# Design review of a nanobody against a Zavarzinia aldehyde-activating protein

The target was the aldehyde-activating protein from Zavarzinia.

Target sequence: MSDYKGGCLCGSVRYTLAQAPVATMVCHCTHCQKSTGTAFSVVALVPEPAFECTGELKTYADMGDSGNAVSRSFCPNCGSPVTTTAMTLPGMVIVKAGTFDDTSWLQPSAEIFCASSQSWVPHVEGAAHHARMPG

Starting nanobody, numbered sequentially along the chain: EVQLVESGGGLVQPGGSLRLSCAASGRMSGLIMMGWFRQAPGQEREFVALIFIEVGLTDYSDSAKGRFTISRDNAKNTVYLQMNSLKPEDTGVYFCAALRIDGGFTWYWGQGTQVTVSS

The two are predicted to dock like this:
């Protein structure tokens, strides 16, 4: 079985996935840029029943670019953003992919919110591109 | 490119049961989950239940837990919602939905089927 484990920088938040992520993608929205402090976020979509987490996460109630509620959870000790949930993706936990212990398997298949992407960032080869969130 | 057709709605008394069906046709590759949403008049569409196609995991809204069961017939690409112990609050149009993640993600919606719970 593939070993999908991860957590925050300081180690006080840890998670394990019982199933492989159903998708990985790059999000260029400005909220992801601000919440990660980088040019984009890389996320893994995980069925909520497959996500197990220990440790305390603090949640920021946000509104996504499409106007739908988004909850962004992070470690209150070290600040690492770990998960996001969105009203438009019920049953999913959106894991910030950089928090996995092993990231060698990451191959994003899509990029979303490309209309707000930084112009110097090359696109992921072979990934589909969306100006904004599909659907 | 995916069509979803719901059936099984109707009028039922409180405490009764209904079984909804959703048949999917078209390009099935890349579909990761199917499920049910509902919408009462004047309200936003709300999540009810979903099933992850490959792994068979299910999830439910708080209002559906313990009363509703989602299941899938892989041979027919059909998803069912067994609704038991129905309450007037369950009244609404029930929409089948599917999510494709194939280089992006796209929601597909059916036309809806009316469920009315009233004495």
């Amino acid at each position: 079985m593939s070993d999908y484990k991860g957590g925050c920088l300081c180690g006080s938040v840890r998670y394990t996935l019982a199933q492989a992520p159903v998708a990985t993608m790059v999000c260029h929205c400005t909220h992801c840029q601000k919440s990660t402090g980088t040019a984009f976020s890389v996320v893994a979509l995980v069925p909520e029943p497959a996500f197990e987490c220990t440790g305390e996460l603090k949640t920021y109630a946000d509104m996504g670019d499409s106007g739908n509620a988004v909850s962004r959870s992070f470690c209150p000790n070290c600040g690492s953003p770990v998960t996001t949930t969105a009203m438009t993706l019920p049953g999913m936990v959106i894991v910030k992919a950089g928090t996995f212990d092993d990231t060698s398997w990451l191959q994003p298949s899509a990029e979303i919110f490309c209309a707000s992407s930084q112009s110097w960032v090359p696109h992921v080869e072979g990934a589909a591109h969306h100006a904004r969130m599909p659907g | 490119e995916v069509q979803l057709v719901e059936s099984g709605g109707g009028l039922v008394q409180p405490g009764g049961s209904l079984r909804l069906s959703c048949a999917a046709s078209g390009r099935m590759s890349g579909l990761i989950m199917m499920g049910w949403f509902r919408q009462a008049p004047g309200q936003e569409r709300e999540f009810v239940a979903l099933i992850f196609i490959e792994v068979g995991l299910t999830d439910y809204s708080d209002s559906a837990k313990g009363r509703f069961t989602i299941s899938r017939d892989n041979a027919k690409n059909t998803v069912y919602l067994q609704m038991n112990s129905l309450k007037p609050e369950d009244t609404g149009v029930y929409f089948c939905a599917a999510l494709r993640i194939d280089g992006g993600f796209t929601w597909y919606w059916g036309q809806g089927t009316q469920v009315t719970v009233s004495s």

All structures and binding outcomes came from computed models of the complex, not from measurement.

## CDR1 and CDR2 around target Pro47 and Pro90

The first mutant combined Phe52Leu in CDR2 with Gly103Phe and Thr106Val in CDR3. Phe52 had rested against target Pro47 and Met92, the Gly103 backbone had hydrogen-bonded to target His130, and Thr106 had no steady partner. Placed in the starting design, the mutations shifted predicted binding sharply for the worse. No reliable pose emerged, perhaps because the ring at 52 was lost or a bulky side chain replaced glycine.

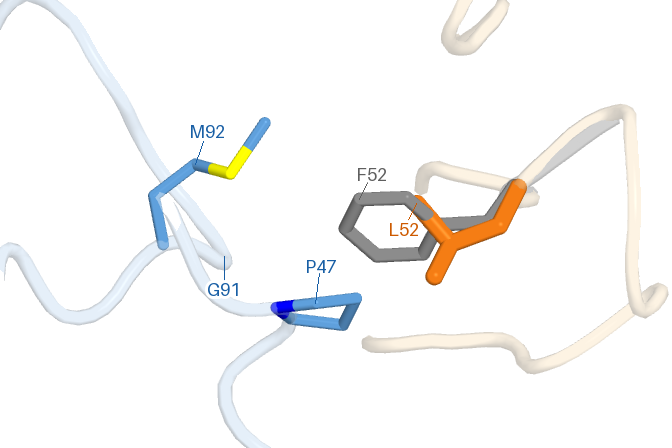
Phe52Leu on the earlier pose near target Pro47, Gly91 and Met92, with the old side chain gray, the new one orange and target residues blue. Only one of the repeated predictions is pictured each time, with dashes for its possible hydrogen bonds; the text goes by what most predictions agree on, which may be fewer bonds.

Next came Met33Tyr in CDR1 and Leu57Ile in CDR2. Met33 had touched target Met92, while Leu57 had only grazed target Gln19, Pro47, Pro49 and Ala50. This mutant was predicted to perform better than the starting design, and both mutations were carried forward. Tyr33 lay against target Pro90 and hydrogen-bonded to its backbone, Ile57 settled on target Pro49, and Phe52 traded target Met92 for Pro49 and Gly91. Tyrosine can offer a proline both an aromatic face and a hydroxyl for its carbonyl, which may have helped, although neither mutation was tested alone.

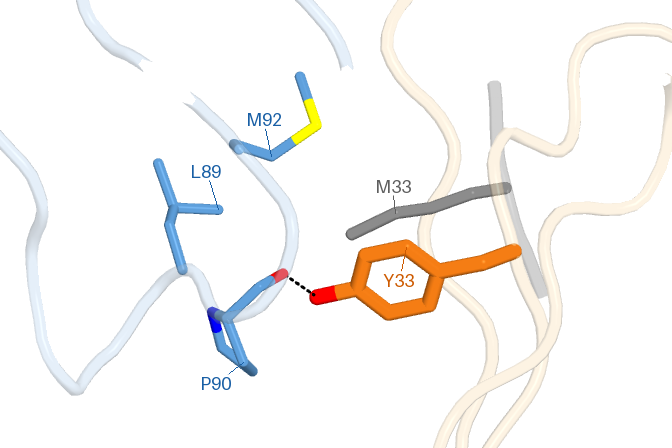
Met33Tyr beside target Leu89, Pro90 and Met92.

## CDR3 at target Met25, and the neighbouring aromatic contacts

Thr58Leu changed a CDR2 residue with no steady contact, while Phe105Pro replaced a CDR3 ring that had spanned target Met25, Leu45, Leu89, Met133 and Pro134. As modelled, this pair bound more loosely than the best design so far. Leu58 only brushed target Pro49, Pro105 lost target Leu45 and Leu89, and Tyr33 shifted its packing from target Pro90 to Met92. The reduced cover of that nonpolar surface may have mattered, but the loss could not be assigned to proline itself.

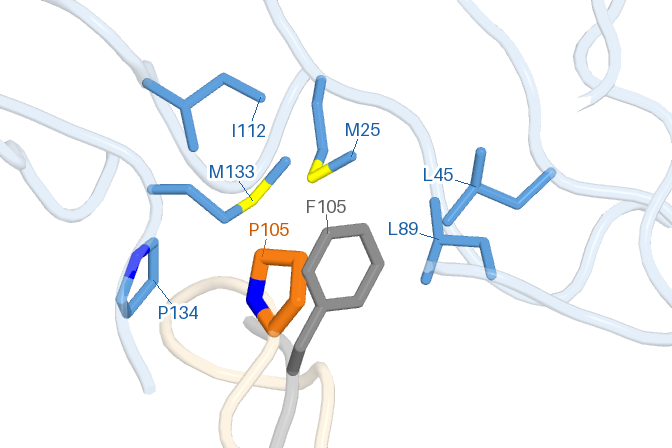
Phe105Pro among target Met25, Leu45, Leu89, Met133 and Pro134.

Tyr33Glu, Phe52Tyr and Phe105Leu altered the rings contacting target Pro90, the Pro47 and Pro49 pair, and the Met25 patch, respectively. Introduced into the best design so far, they produced a large loss in predicted binding. The complex could not be placed with confidence. Glutamate plausibly suited the nonpolar proline surface poorly, though the other mutations may have contributed.

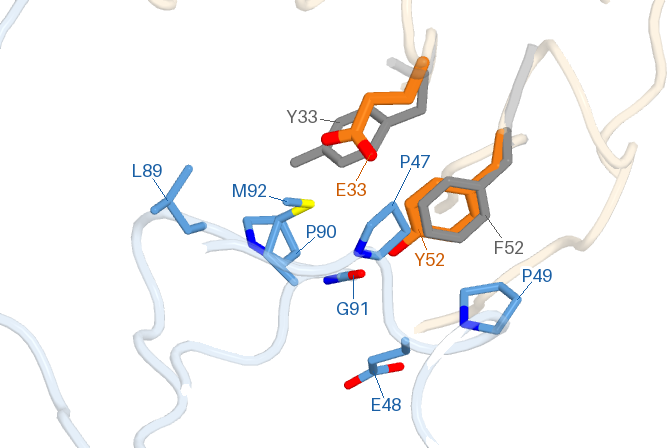
Phe52Tyr and Tyr33Glu on the earlier pose, near target Pro47, Pro49 and Pro90.

Another mutant carried Tyr33Leu, Gly103Ser and Phe105Gly. Tyr33 had bonded to target Pro90, Gly103 had by then only skimmed target Ser109, Ala110 and Ala128, and Phe105 had covered the target's Met25 patch. With these mutations, computed binding weakened greatly. No dependable pose remained, possibly because two large contact surfaces and a hydrogen bond went at once.

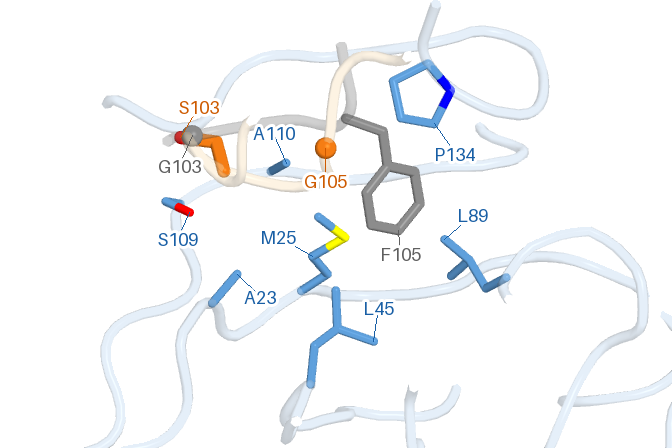
Phe105Gly and Gly103Ser on the earlier pose, near target Met25, Leu89 and Ser109.

## The target's Pro90 loop and the surfaces around it

Leu50Ile and Phe52Ala both fell in CDR2, where Leu50 had touched target Pro90 and Phe52 had met target Pro47, Pro49 and Gly91. In the best design so far, they caused a strongly unfavorable shift in predicted binding. The nanobody took a different pose, with Ile50 on target Val22 and Ala52 barely reaching target Ser109. This suggested that one or both original side chains helped set its orientation.

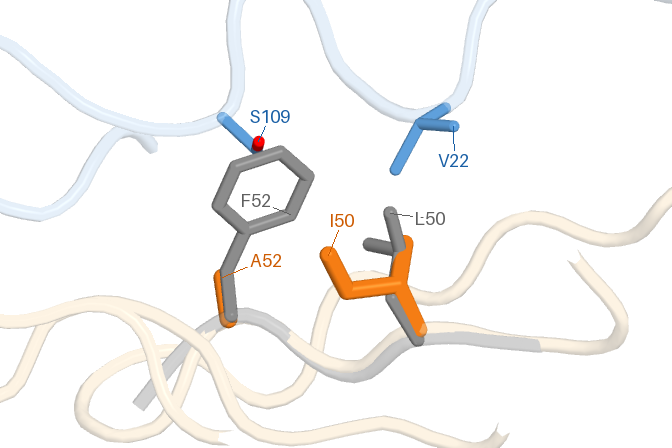
Phe52Ala and Leu50Ile near target Val22 and Ser109, with the old binder laid onto the new pose.

Leu50Phe was paired with Ile101Leu in CDR3, replacing residues that had contacted target Pro90 and Val22, respectively. The mutant was expected to perform far worse than the best design so far. Its placement was uncertain, so contacts gave no explanation, although phenylalanine may have crowded the target's Pro90 loop.

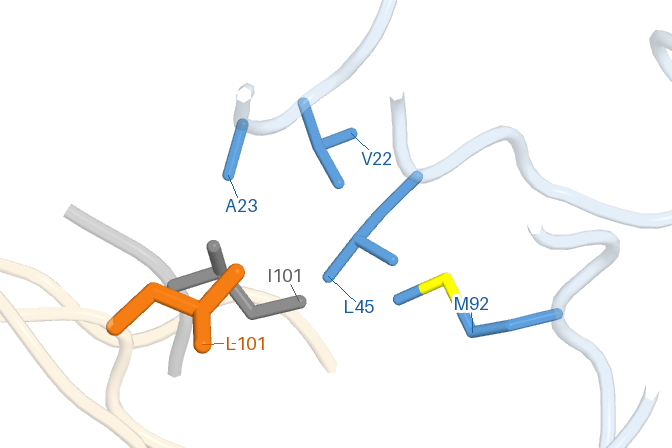
Ile101Leu near target Val22, Ala23, Leu45 and Met92.

Phe52Gln and Phe105Val exchanged the ring on target Pro47, Pro49 and Gly91 for an amide, and the ring on the target's Met25 patch for a short, branched group. For this pair, the prediction was much looser binding. There was no trustworthy pose, but polar glutamine seemed a poor match for two prolines.

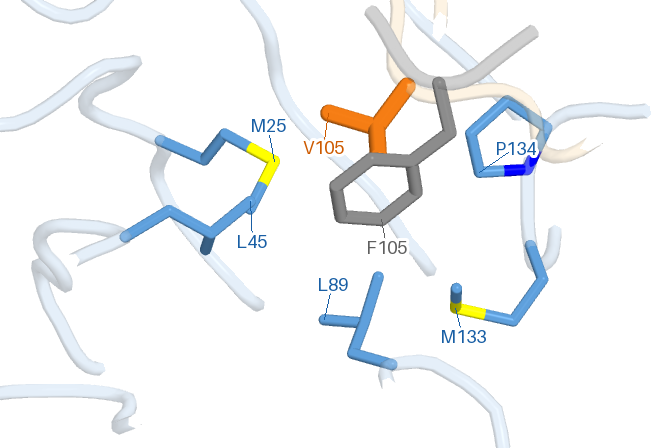
Phe105Val among target Met25, Leu45, Leu89, Met133 and Pro134.

Leu50Phe then appeared with Gly104Ser in CDR3. Leu50 had sat against target Pro90, and Gly104 had lightly touched target Met25. Together the mutations produced a large computed loss against the best design so far. The pose was again unresolved. Two similar results with Phe50 strengthened the case for crowding without isolating it.

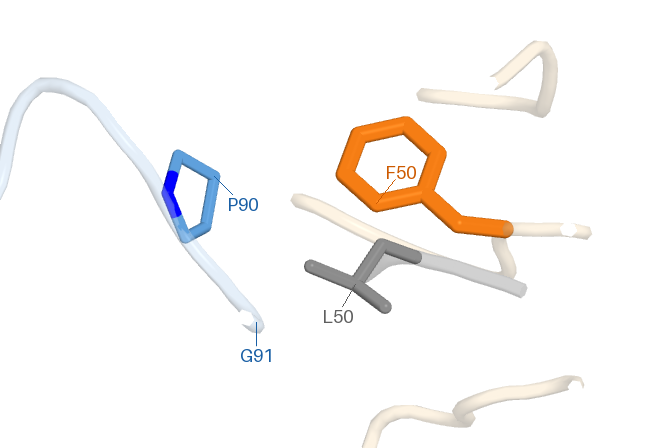
Leu50Phe beside target Pro90 and Gly91.

## The flanks at target Glu48, Met25 and Val22

Phe52His, Asp59Leu and Gly103Leu were tried together. Phe52 had covered target Pro47, Pro49 and Gly91, Asp59 in CDR2 had lain near the like-charged target Glu48, and Gly103 had skirted target Ser109. With this set, predicted binding weakened severely. No convincing complex formed, so any relief of charge repulsion was apparently outweighed by other effects.

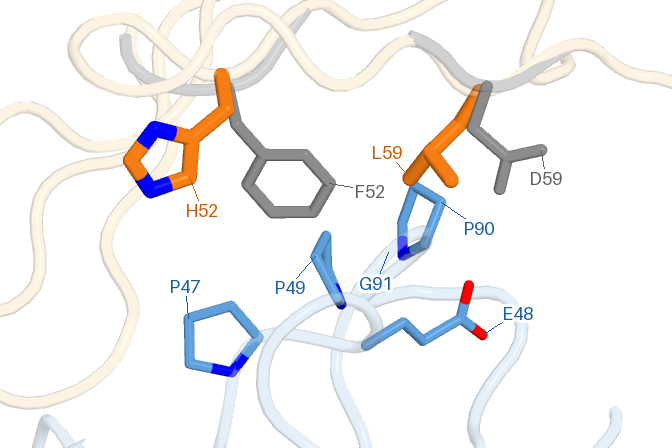
Asp59Leu and Phe52His on the earlier pose, near target Pro47, Glu48 and Pro49.

Tyr33Arg, Phe52Ile and Phe105Gly replaced the side chains on target Pro90, the Pro47 and Pro49 pair, and the Met25 patch. Placed in the best design so far, they moved modelled binding steeply downward. The nanobody found no clear position, plausibly because a flexible cation, a smaller aliphatic group and glycine could not stand in for three rings.

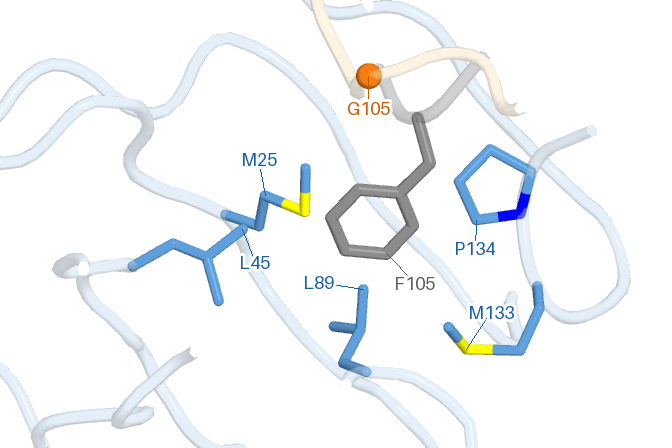
Phe105Gly on the earlier pose, near target Met25, Leu45 and Leu89.

Tyr33Asn, Phe52Ser and Phe105Trp changed those same three contacts. In the predictions, this mutant performed far worse than the best design so far. It lacked a reliable pose, and a larger ring at 105 seemingly could not offset small polar residues at 33 and 52, if it fitted at all.

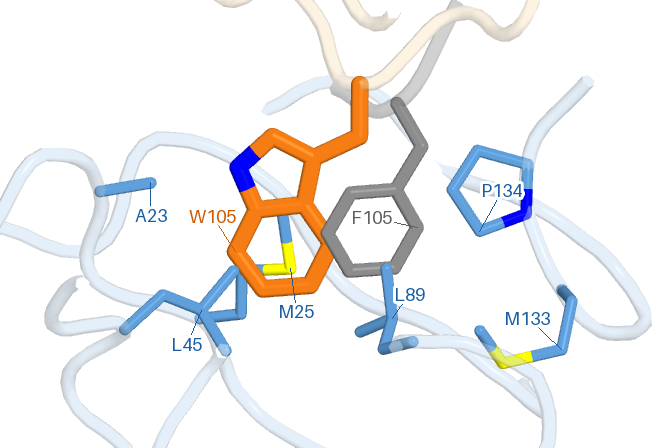
Phe105Trp on the earlier pose, near target Ala23, Met25, Leu45 and Leu89.

Tyr33Phe, Phe52Val and Ile101Val shortened side chains that had touched target Pro90, the Pro47 region and Val22, respectively. This combination was predicted to bind much more loosely. No firm pose was found. All three replacements were nonpolar, suggesting that side-chain size or the Tyr33 hydroxyl mattered beyond hydrophobicity.

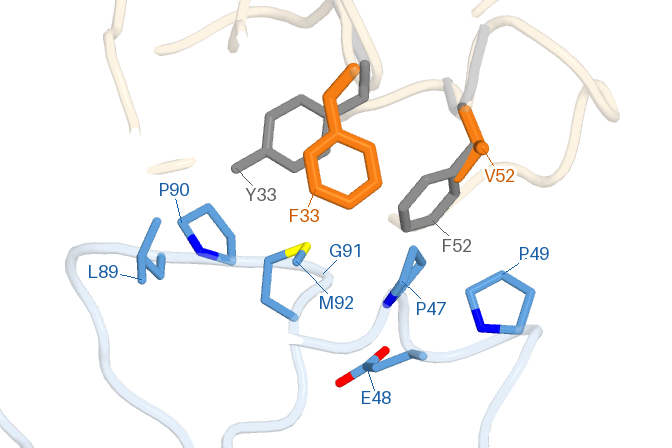
Phe52Val and Tyr33Phe on the earlier pose, near target Pro47, Pro49 and Pro90.

## The target's Leu89 to Met92 stretch

Phe105Pro, Thr106Val and Trp107His changed consecutive CDR3 residues. Phe105 had covered the target's Met25 patch, Thr106 had no steady contact, and Trp107 had only grazed target Thr88, Leu89 and Pro90. Introduced into the best design so far, they produced a gain in predicted binding, and all three were kept.

Pro105 held target Met25, Leu45 and Leu89 while giving up Met133 and Pro134. His107 rested on target Leu89, and Val106 brushed target Pro134 and Gly135. Binder Ile32, Tyr33 and Leu99 all gained contact with target Met92. Because Phe105Pro had fared worse alongside Thr58Leu, its value probably depended on its companions, which here may have helped seat the loop against target Leu89.

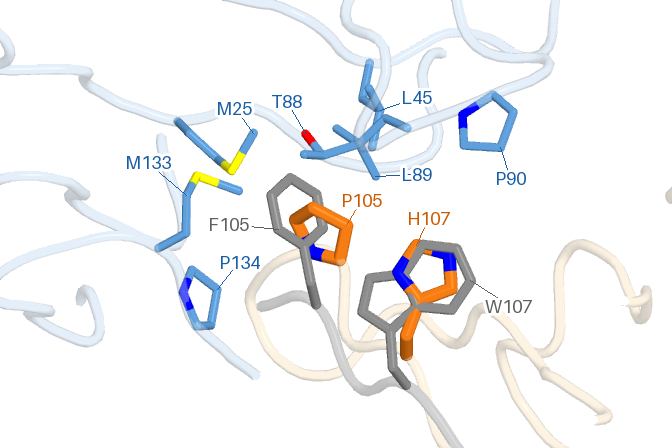
Phe105Pro and Trp107His near target Met25, Leu45, Thr88, Leu89 and Pro90.

Ile57Leu, Pro105Phe and Val106Ile followed. Ile57 had contacted target Pro49, Pro105 had met target Met25, Leu45 and Leu89, and Val106 had skimmed the target's last two residues. With these mutations, computed binding weakened greatly. Leu57 reached target Pro49 and Ala50, Phe105 added target Met133, and Ile106 had no steady partner. Elsewhere, Tyr33 lost both its hydrogen bond and its packing at target Pro90, and Ile32 left target Met92. Gains at the edges appeared to have come at the expense of more valuable central contacts.

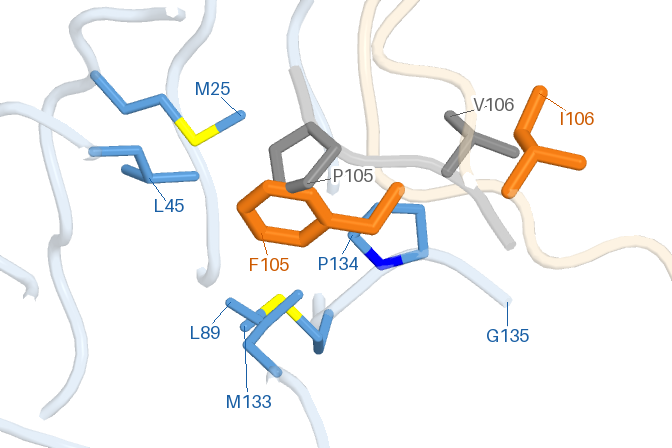
Pro105Phe and Val106Ile near target Met25, Leu89, Met133, Pro134 and Gly135.

Ile32Trp in CDR1 was combined with Leu50Tyr. Ile32 had bridged target Val22 and Met92, and Leu50 had touched target Pro90. In the best design so far, the pair shifted predicted binding very unfavorably. The pose was indeterminate, but crowding by the larger rings would fit the earlier Leu50Phe results.

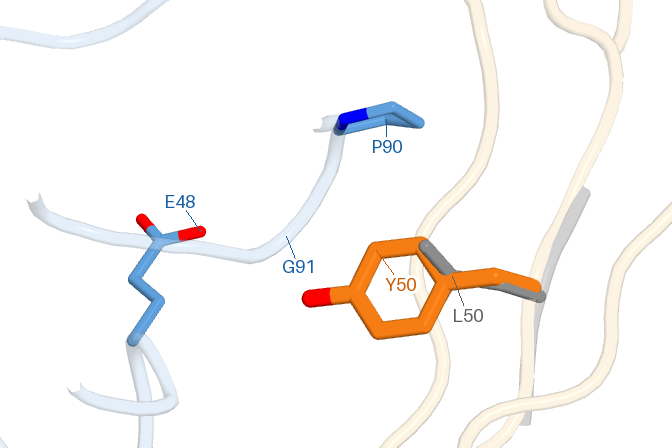
Leu50Tyr on the earlier pose, near target Glu48, Pro90 and Gly91.

## The whole interface

The best design overall carried Met33Tyr, Leu57Ile, Phe105Pro, Thr106Val and Trp107His. Its interface was modelled with confidence, and its predicted binding was far better than that of the starting design.

Final sequence: EVQLVESGGGLVQPGGSLRLSCAASGRMSGLIYMGWFRQAPGQEREFVALIFIEVGITDYSDSAKGRFTISRDNAKNTVYLQMNSLKPEDTGVYFCAALRIDGGPVHYWGQGTQVTVSS

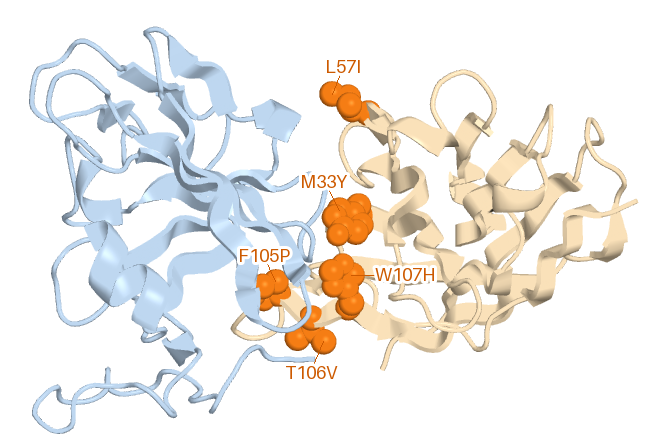
The final complex, with the target pale blue, the binder pale orange and side chains that differ from the start as orange spheres.

The predictions favored a largely nonpolar grip on the target's Leu89 to Met92 stretch. Binder Tyr33, Leu50 and the framework residues Phe37 and Phe47 surrounded target Pro90, with the tyrosine also bonding to its backbone. Aliphatic residues at binder positions 32, 99 and 101 covered target Val22, Ala23, Leu89 and Met92, while Phe52 and Ile57 covered the target's Pro47 and Pro49 flank. In CDR3, Pro105, Val106 and His107 were favored as a set, and the Gly103 backbone bonded to target Ser109.

The models argued against replacing binder Phe52 or Tyr33, putting aromatic bulk at 32 or 50, or adding a side chain at 103, although each warning rested on combined mutations. Binder Asp59 remained near target Glu48, and removing that charge alone was never tested. Above all, the predictions favored keeping tyrosine against target Pro90 and phenylalanine against target Pro47 and Pro49 over adding contacts at the rim.